# A nanobody against a DUF433 domain-containing protein

The target is a DUF433 domain-containing protein from the Terrabacteria group.

Target sequence: MEFTGLRKSDDRAFPEITYVRGASGELVPVLRGTRLRVQTVVIAAHKWGFSPNQIATEYDLSEAQVNDVFAFYAAHSQEIDASIAAERIIEAANL

Starting nanobody, numbered sequentially along its chain: QVQLQESGGGLVQAGGSLRLSCAASGNISEYDIRGWYRQAPGKEREFVAAILWKGFTSYADSVKGRFTISRDNAKNTVYLQMNSLKPEDTAVYYCASDEGKYWGQGTQVTVSS

Predicted starting complex, target first:
């Protein structure tokens, strides 16, 4: 059902980013054609300090693909930051 | 599911060295970012070092040149070599995996003056 345009629909400005269902059933943005989540790249860059070039080499991405992920994050930062925070809450509860 | 076990902590005099290990059990993805954080009493947990699967590294400014992170992917183990230790390095050191989703129980490092 492709259905719902509010399923955290693809943003046409970012054709290389699409939403897929994660293990818990929620929709998460990934780089199209991969299993690499936008939040993985964001965490690597912003929390852990890796450069875009290191990220591109690490995940076998083009510079353009990495730039697309960061541009998507800049436009959707509240969504991505909330997803990151939600995972940390679940992790803490499992201690 | 992933479990992390830190080891190698202890008491050491200032200027000394310790090597921490973080062994992982379970299915570790090639997307795994393994890293070390530390927490001193009364402070928030702070980033120390991280390593990507292919071996790229990142360090907090306070430890650059003194600490070295490495990994052995065949053993699913990450190491932190800590040289020229200072009393300010005293903390519980935590290993984290999978974007911070998994954490170990921590290992105490105490550096005496």
């Amino acid at each position: 059902m492709e259905f719902t345009g509010l399923r955290k629909s693809d943003d046409r400005a970012f054709p290389e980013i699409t939403y897929v269902r994660g293990a818990s059933g929620e929709l998460v943005p990934v780089l199209r054609g991969t299993r690499l989540r936008v939040q993985t790249v964001v965490i690597a860059a912003h929390k852990w300090g890796f450069s875009p070039n290191q990220i591109a080499t690490e995940y076998d991405l083009s510079e353009a693909q990495v730039n697309d992920v960061f541009a998507f994050y800049a436009a959707h930062s509240q969504e991505i930051d909330a997803s990151i925070a939600a995972e940390r809450i679940i992790e803490a509860a499992n201690l | 599911q992933v479990q992390l076990q830190e080891s190698g902590g202890g008491l050491v005099q200032a200027g000394g060295s310790l090597r921490l290990s973080c062994a992982a059990s379970g299915n570790i993805s090639e997307y795994d970012i393994r890293g070390w954080y530390r927490q001193a009493p009364g402070k928030e947990r702070e980033f120390v070092a991280a390593i990507l699967w292919k071996g790229f590294t990142s360090y907090a400014d306070s430890v650059k040149g003194r600490f070295t992170i490495s990994r052995d992917n065949a053993k699913n183990t990450v190491y932190l070599q800590m040289n020229s230790l200072k009393p300010e390095d005293t903390a519980v050191y935590y290993c984290a995996s999978d974007e911070g989703k998994y954490w170990g129980q921590g290992t105490q490092v105490t550096v005496s003056s």

All structures and binding effects described here were computed rather than measured.

## 1. G100L

In the binder's CDR3, G100 made no steady contact with the target. The G100L substitution was predicted to strengthen binding greatly, and the variant became the reference, the design on which further substitutions were built and judged. Leucine packed against target K47, W48 and R88. It probably supplied nonpolar surface that glycine lacked, covering the tryptophan ring and the hydrocarbon stems of the two basic residues.

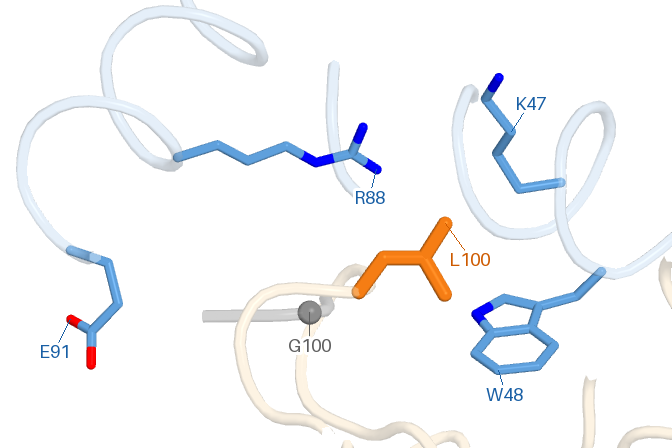
G100L beside target K47, W48, R88 and E91, with the old side chain gray, the new one orange and target residues blue. These views use one predicted model apiece and draw its polar contacts as dashes; the text counts only contacts that most of the models share.

## 2. K54R and L100G

In CDR2, K54 hydrogen-bonded to the backbone of target T57 and E58 and formed a salt bridge with D60, while L100 lay against target K47, W48 and R88. With K54R and L100G, the variant looked like a far worse binder in the predictions and was dropped. Arginine kept the salt bridge but lost the T57 bond, and glycine only grazed W48. Undoing the first substitution was the likelier cause, although this pair did not separate the effects.

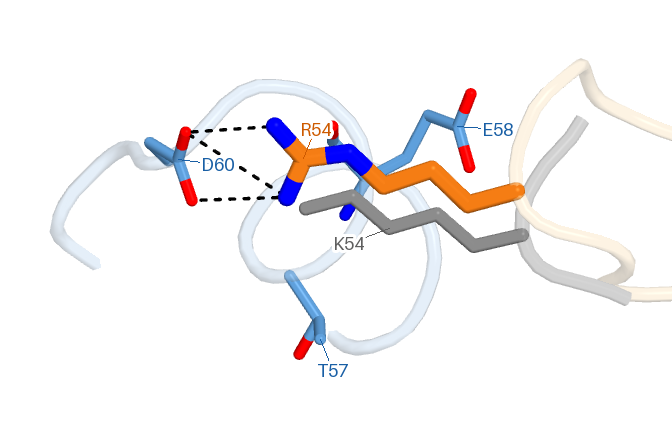
K54R with target T57, E58 and D60.

## 3. G35H

G35, in CDR1, made only glancing contact with target W48. G35H left predicted binding essentially as it was, and the reference stood. Histidine packed on W48, but the pose shifted, and binder Y37 lost both its packing there and its hydrogen bond to target K47. The gains and losses may have cancelled.

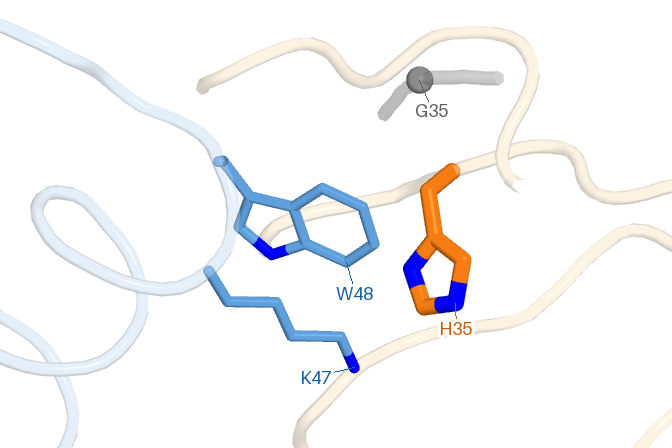
G35H with target K47 and W48.

## 4. A96V

A96, in CDR3, rested against target W48. The A96V variant showed poorer predicted binding and was set aside. Valine also packed on W48, while two CDR2 contacts with target Q54 disappeared. The branched side chain may have crowded a space suited to a methyl group, though the contacts did not establish this.

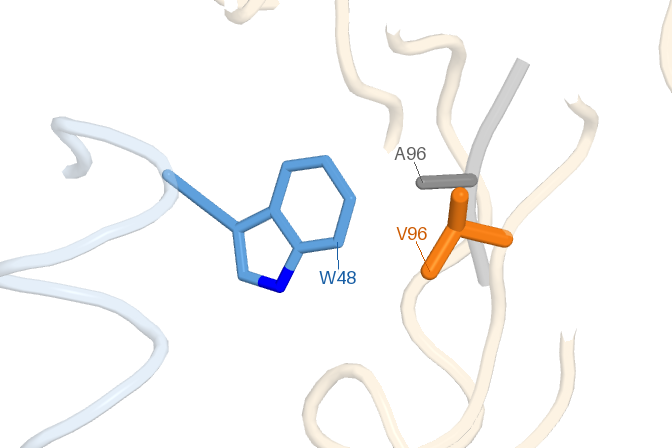
A96V with target W48.

## 5. L52T

L52, in CDR2, packed on target F50, Q54 and E58. Against the reference, the modelled binding of L52T was judged better, and it became the new reference. Threonine gave up Q54 but still packed on F50 and E58, and it added a hydrogen bond to E58. A small side chain bearing both a methyl and a hydroxyl plausibly suited this boundary between an aromatic ring and a carboxylate.

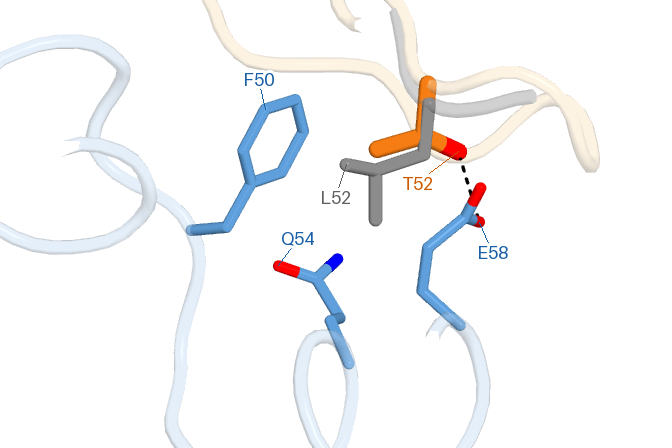
L52T with target F50, Q54 and E58.

## 6. E99D

E99, in CDR3, formed a salt bridge with target R37, hydrogen-bonded to Q39 and T40, and packed on T40 and I43. The prediction placed E99D about level with the reference, and it was not adopted. The shorter aspartate lost all these contacts and remained near the like charge of target E87. New contacts from binder A96, D98 and L100 may have compensated, or the glutamate's network was worth less than it appeared.

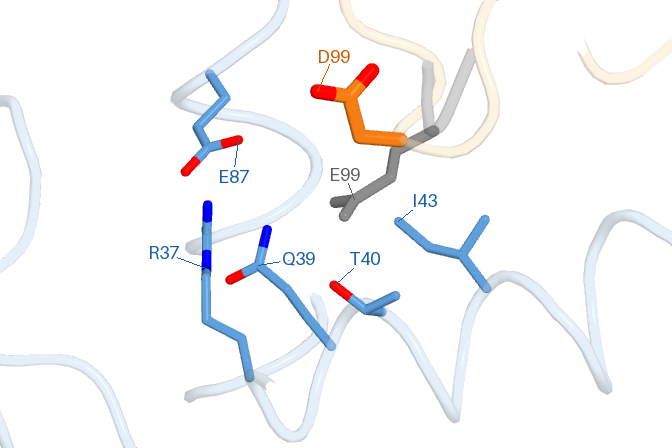
E99D with target R37, Q39, T40, I43 and E87.

## 7. T57E

The binder's T57, in CDR2, only brushed target F50 and Q54. T57E was predicted to leave binding about as it was, so threonine stayed. Glutamate was equally detached, suggesting that the added charge had no partner at this peripheral position.

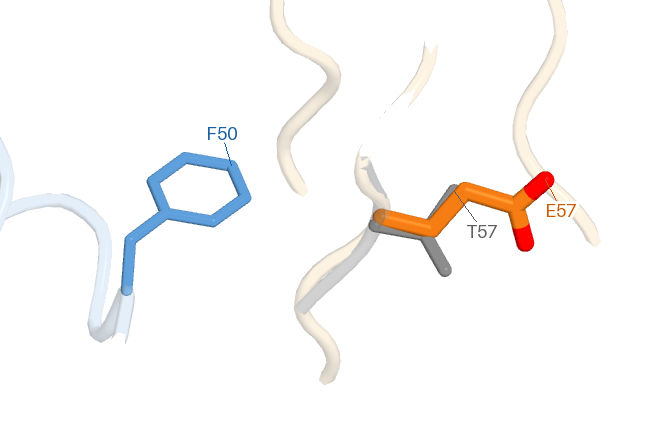
T57E with target F50.

## 8. T52K

Binder T52 packed on target F50 and E58 and hydrogen-bonded to the latter. The T52K variant looked like a far worse binder in the model and was discarded. It could not be placed on the target with confidence, so no contacts could be read. Despite the nearby acid, lysine may have been too long, or too costly to bury, where leucine and threonine had fitted.

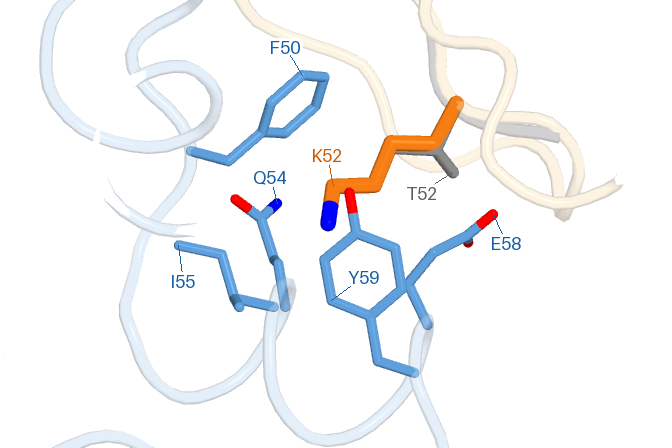
T52K with target F50, Q54, I55, E58 and Y59.

## 9. K54R and K101Y

Binder K54 engaged target T57, E58 and D60, while K101, in CDR3, packed on target E91 near the like charge of R37. Together, K54R and K101Y had little effect on predicted binding, and neither was kept. Arginine reproduced the lysine's contacts. Tyrosine left E91, packed on E87 and hydrogen-bonded to Q39 and E87, apparently trading one set of interactions for another of similar value.

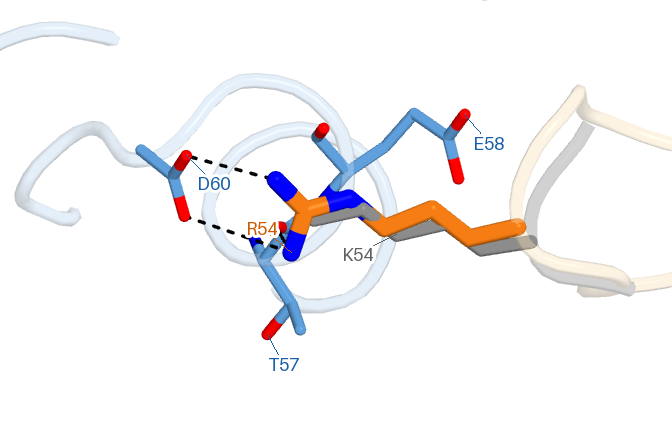
K54R with target T57, E58 and D60.

## 10. F56P

F56, in CDR2, lay across target F50, Q54, T57 and E58. The F56P variant showed poorer computed binding and was not retained. Proline scarcely reached this surface. Lost packing was the probable cause, although its rigid ring may also have constrained the loop.

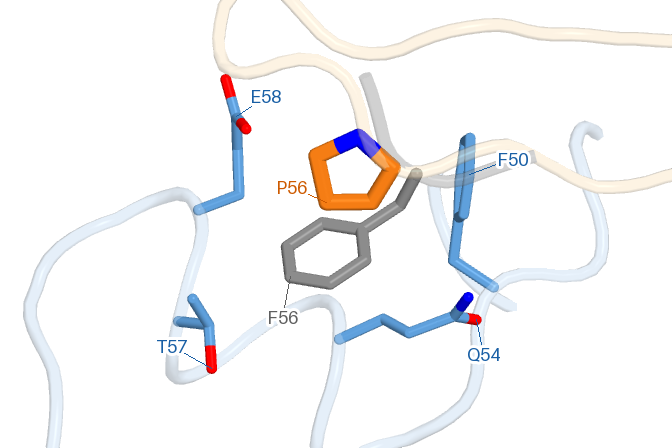
F56P with target F50, Q54, T57 and E58.

## 11. W53I and Y102S

W53, in CDR2, bonded to target E58 through its backbone, and Y102, in CDR3, just grazed target E91. The variant carrying W53I and Y102S was judged better in predicted binding and became the reference. Isoleucine kept the backbone bond, and serine made no lasting contact. The gains lay elsewhere: binder Y31 packed on target R35 and made a backbone hydrogen bond to Y59, and binder K101 formed a salt bridge with target E87. Removing two bulky rings may have let the loops settle, but neither substitution could be credited alone.

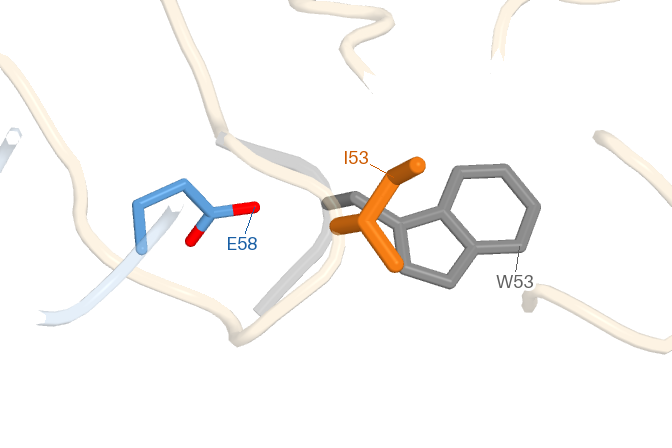
W53I with target E58.

## 12. E99D and L100G

Binder E99 engaged target R37, Q39, T40 and I43, and L100 covered target K47, W48 and R88. The prediction placed the combination of E99D and L100G below the reference, which was retained. Aspartate held the R37 salt bridge but lost the hydrogen bonds and packing. Glycine made only faint contacts, and binder K101 lost its bridge to target E87. Since E99D alone had been tolerated in an earlier reference, the missing leucine was the stronger suspect.

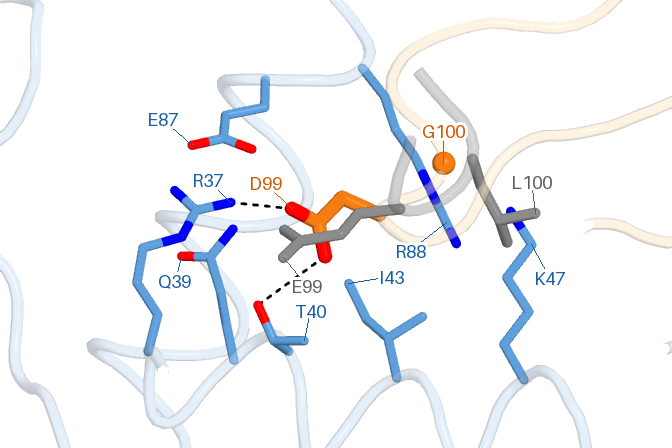
E99D and L100G with target R37, Q39, T40, I43, K47, E87 and R88.

## 13. S58F

S58, in CDR2, hydrogen-bonded to the backbone of target W48 and packed on F50. S58F was predicted to weaken binding and was not carried forward. Phenylalanine packed on both aromatic residues but had no hydroxyl for the hydrogen bond. The pose shifted, and although binder D98 gained polar contacts, binder I33 lost target A44 and F50. The larger ring seemed to gain its packing by displacing the rest of the interface.

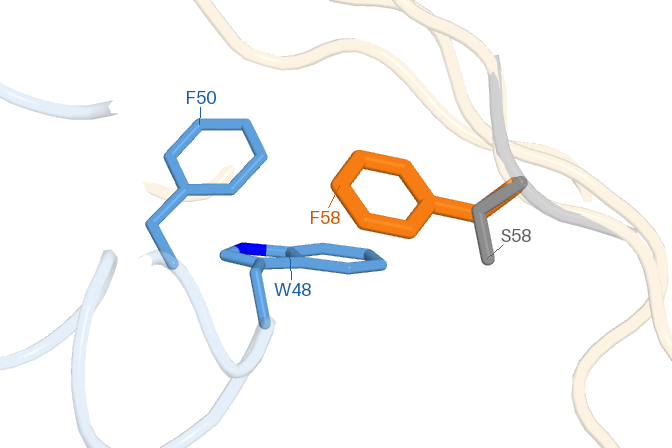
S58F with target W48 and F50, the old binder laid onto the new pose.

## 14. K54R and T57Q

Binder K54 contacted target T57, E58 and D60, whereas the binder's own T57 hardly reached target F50 and Q54. With K54R and T57Q, the variant looked neither better nor worse in the model, and the reference stood. Arginine preserved the lysine's contacts and added a hydrogen bond to the E58 backbone, while glutamine stayed peripheral. Either basic residue appeared able to serve at position 54.

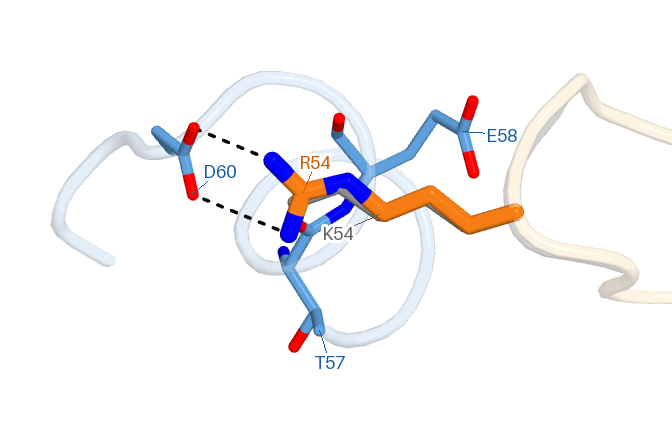
K54R with target T57, E58 and D60.

## 15. E30D

E30, in CDR1, formed a salt bridge with target R35. E30D left expected binding much as it was and was not adopted. The shorter aspartate made no steady contact, so the bridge probably contributed little, as is common for ion pairs exposed to water.

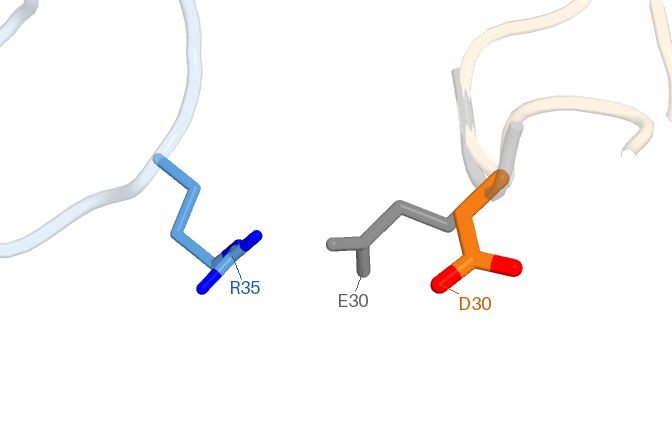
E30D with target R35.

## 16. K54P

Binder K54 paired with target D60 through its charge and with E58 through its backbone. The K54P variant showed far poorer predicted binding and was discarded. The model gave no reliable placement for it. Proline lacks both the charge and the backbone NH shared by lysine and arginine, and it restricts loop shape. Any of these differences could have been responsible.

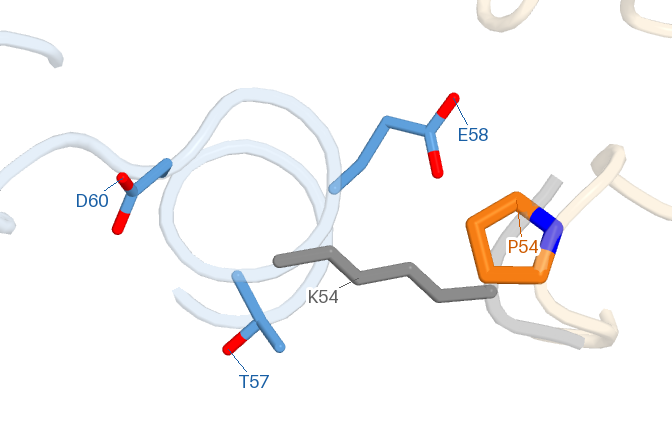
K54P with target T57, E58 and D60.

## 17. I33M and T52Y

I33, in CDR1, packed on target A44, W48 and F50, and binder T52 engaged target F50 and E58. The modelled binding of I33M with T52Y was judged far worse, and both were dropped. In a shifted pose, methionine touched I43 and W48, tyrosine touched only W48, and binder I53 and K54 lost their backbone bonds to target E58. Crowding at position 52 would agree with the lysine result, but a contribution from I33M could not be excluded.

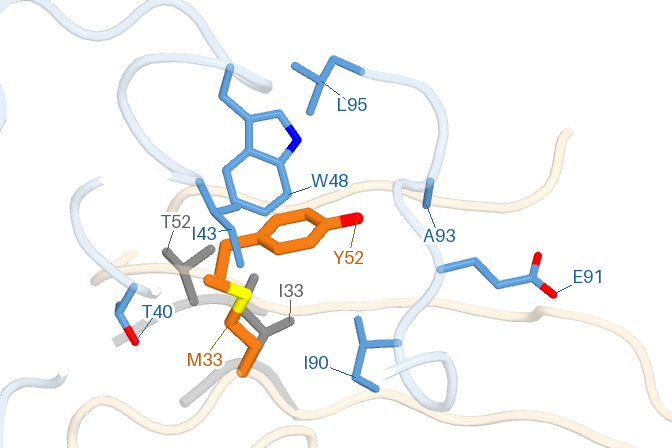
I33M and T52Y with target T40, I43, W48, I90, E91, A93 and L95, the old binder laid onto the new pose.

## 18. K101R

Binder K101 packed on target E87 and E91 and formed a salt bridge with E87, close to the like charge of R37. The prediction placed K101R about level with the reference, so lysine stayed. Arginine lost the E91 packing but kept the bridge and the proximity to R37, which probably left the balance of charges intact.

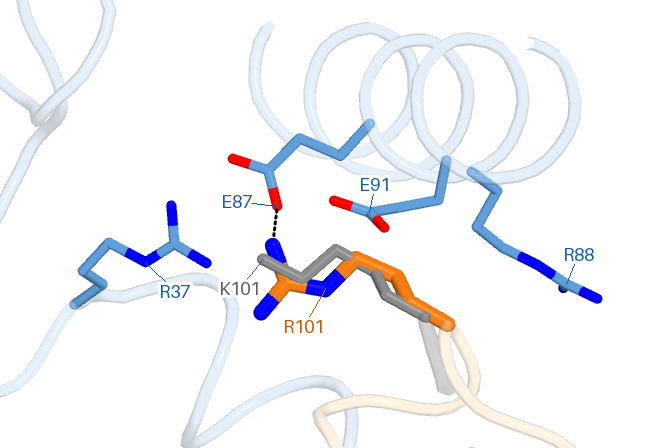
K101R with target R37, E87, R88 and E91.

## 19. F56L

Binder F56 covered target F50, Q54, T57 and E58. F56L was predicted to leave binding roughly unchanged and was not adopted. Leucine lost F50 but still packed on the other three. Taken with the proline result, this suggested that the position needed nonpolar reach more than aromaticity.

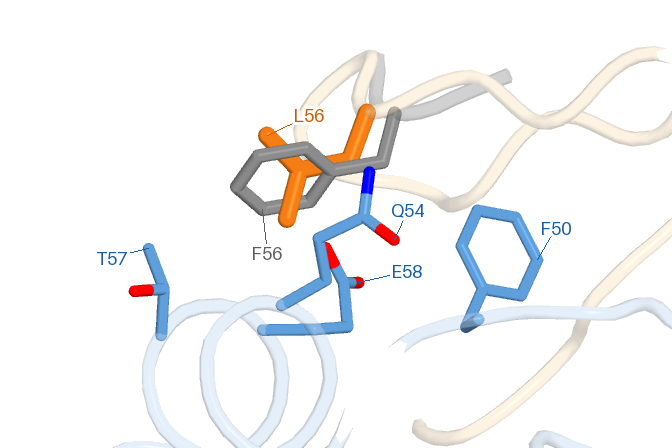
F56L with target F50, Q54, T57 and E58.

## The resulting design

The best design was variant 11, carrying G100L, L52T, W53I and Y102S. It had a confidently modelled interface and was predicted to bind far better than the starting nanobody.

Final sequence: QVQLQESGGGLVQAGGSLRLSCAASGNISEYDIRGWYRQAPGKEREFVAAITIKGFTSYADSVKGRFTISRDNAKNTVYLQMNSLKPEDTAVYYCASDELKSWGQGTQVTVSS

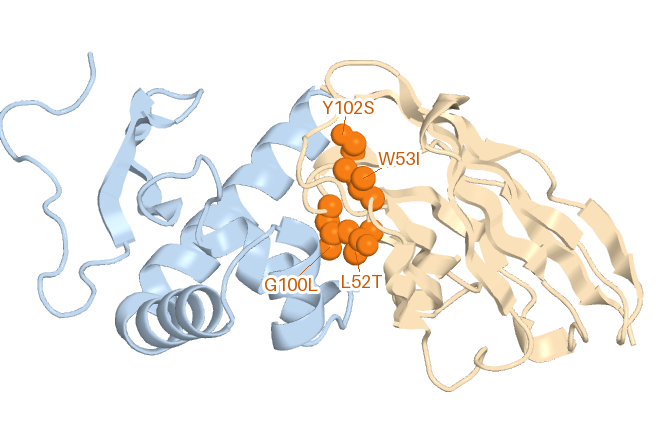
The whole final complex, with the target pale blue, the binder pale orange and the side chains that differ from the start as orange spheres.

## What the predictions favored

The interface centred on target W48 and F50, enclosed by binder I33, Y37, F47, A50 and A96, with Y31 packing on target R35, L36 and Y59. Here the predictions favored nonpolar bulk where there was room for it, above all leucine at binder position 100 against target K47, W48 and R88. They preferred alanine to valine at 96, and the hydrogen-bonding serine to phenylalanine at 58.

Around target E58 and D60, they favored a small hydroxyl-bearing residue at binder position 52, backbone hydrogen bonds from 53 and 54, lysine or arginine at 54, and phenylalanine or leucine at 56. Isoleucine at 53 and serine at 102 were favored as a pair. Conservative changes at 30, 99 and 101 made little predicted difference, as did the polar replacements at 57.

The choices to avoid, by these predictions, were glycine at 100, proline at 54 or 56, lysine and probably tyrosine at 52, and added bulk that disturbed the fit around target W48.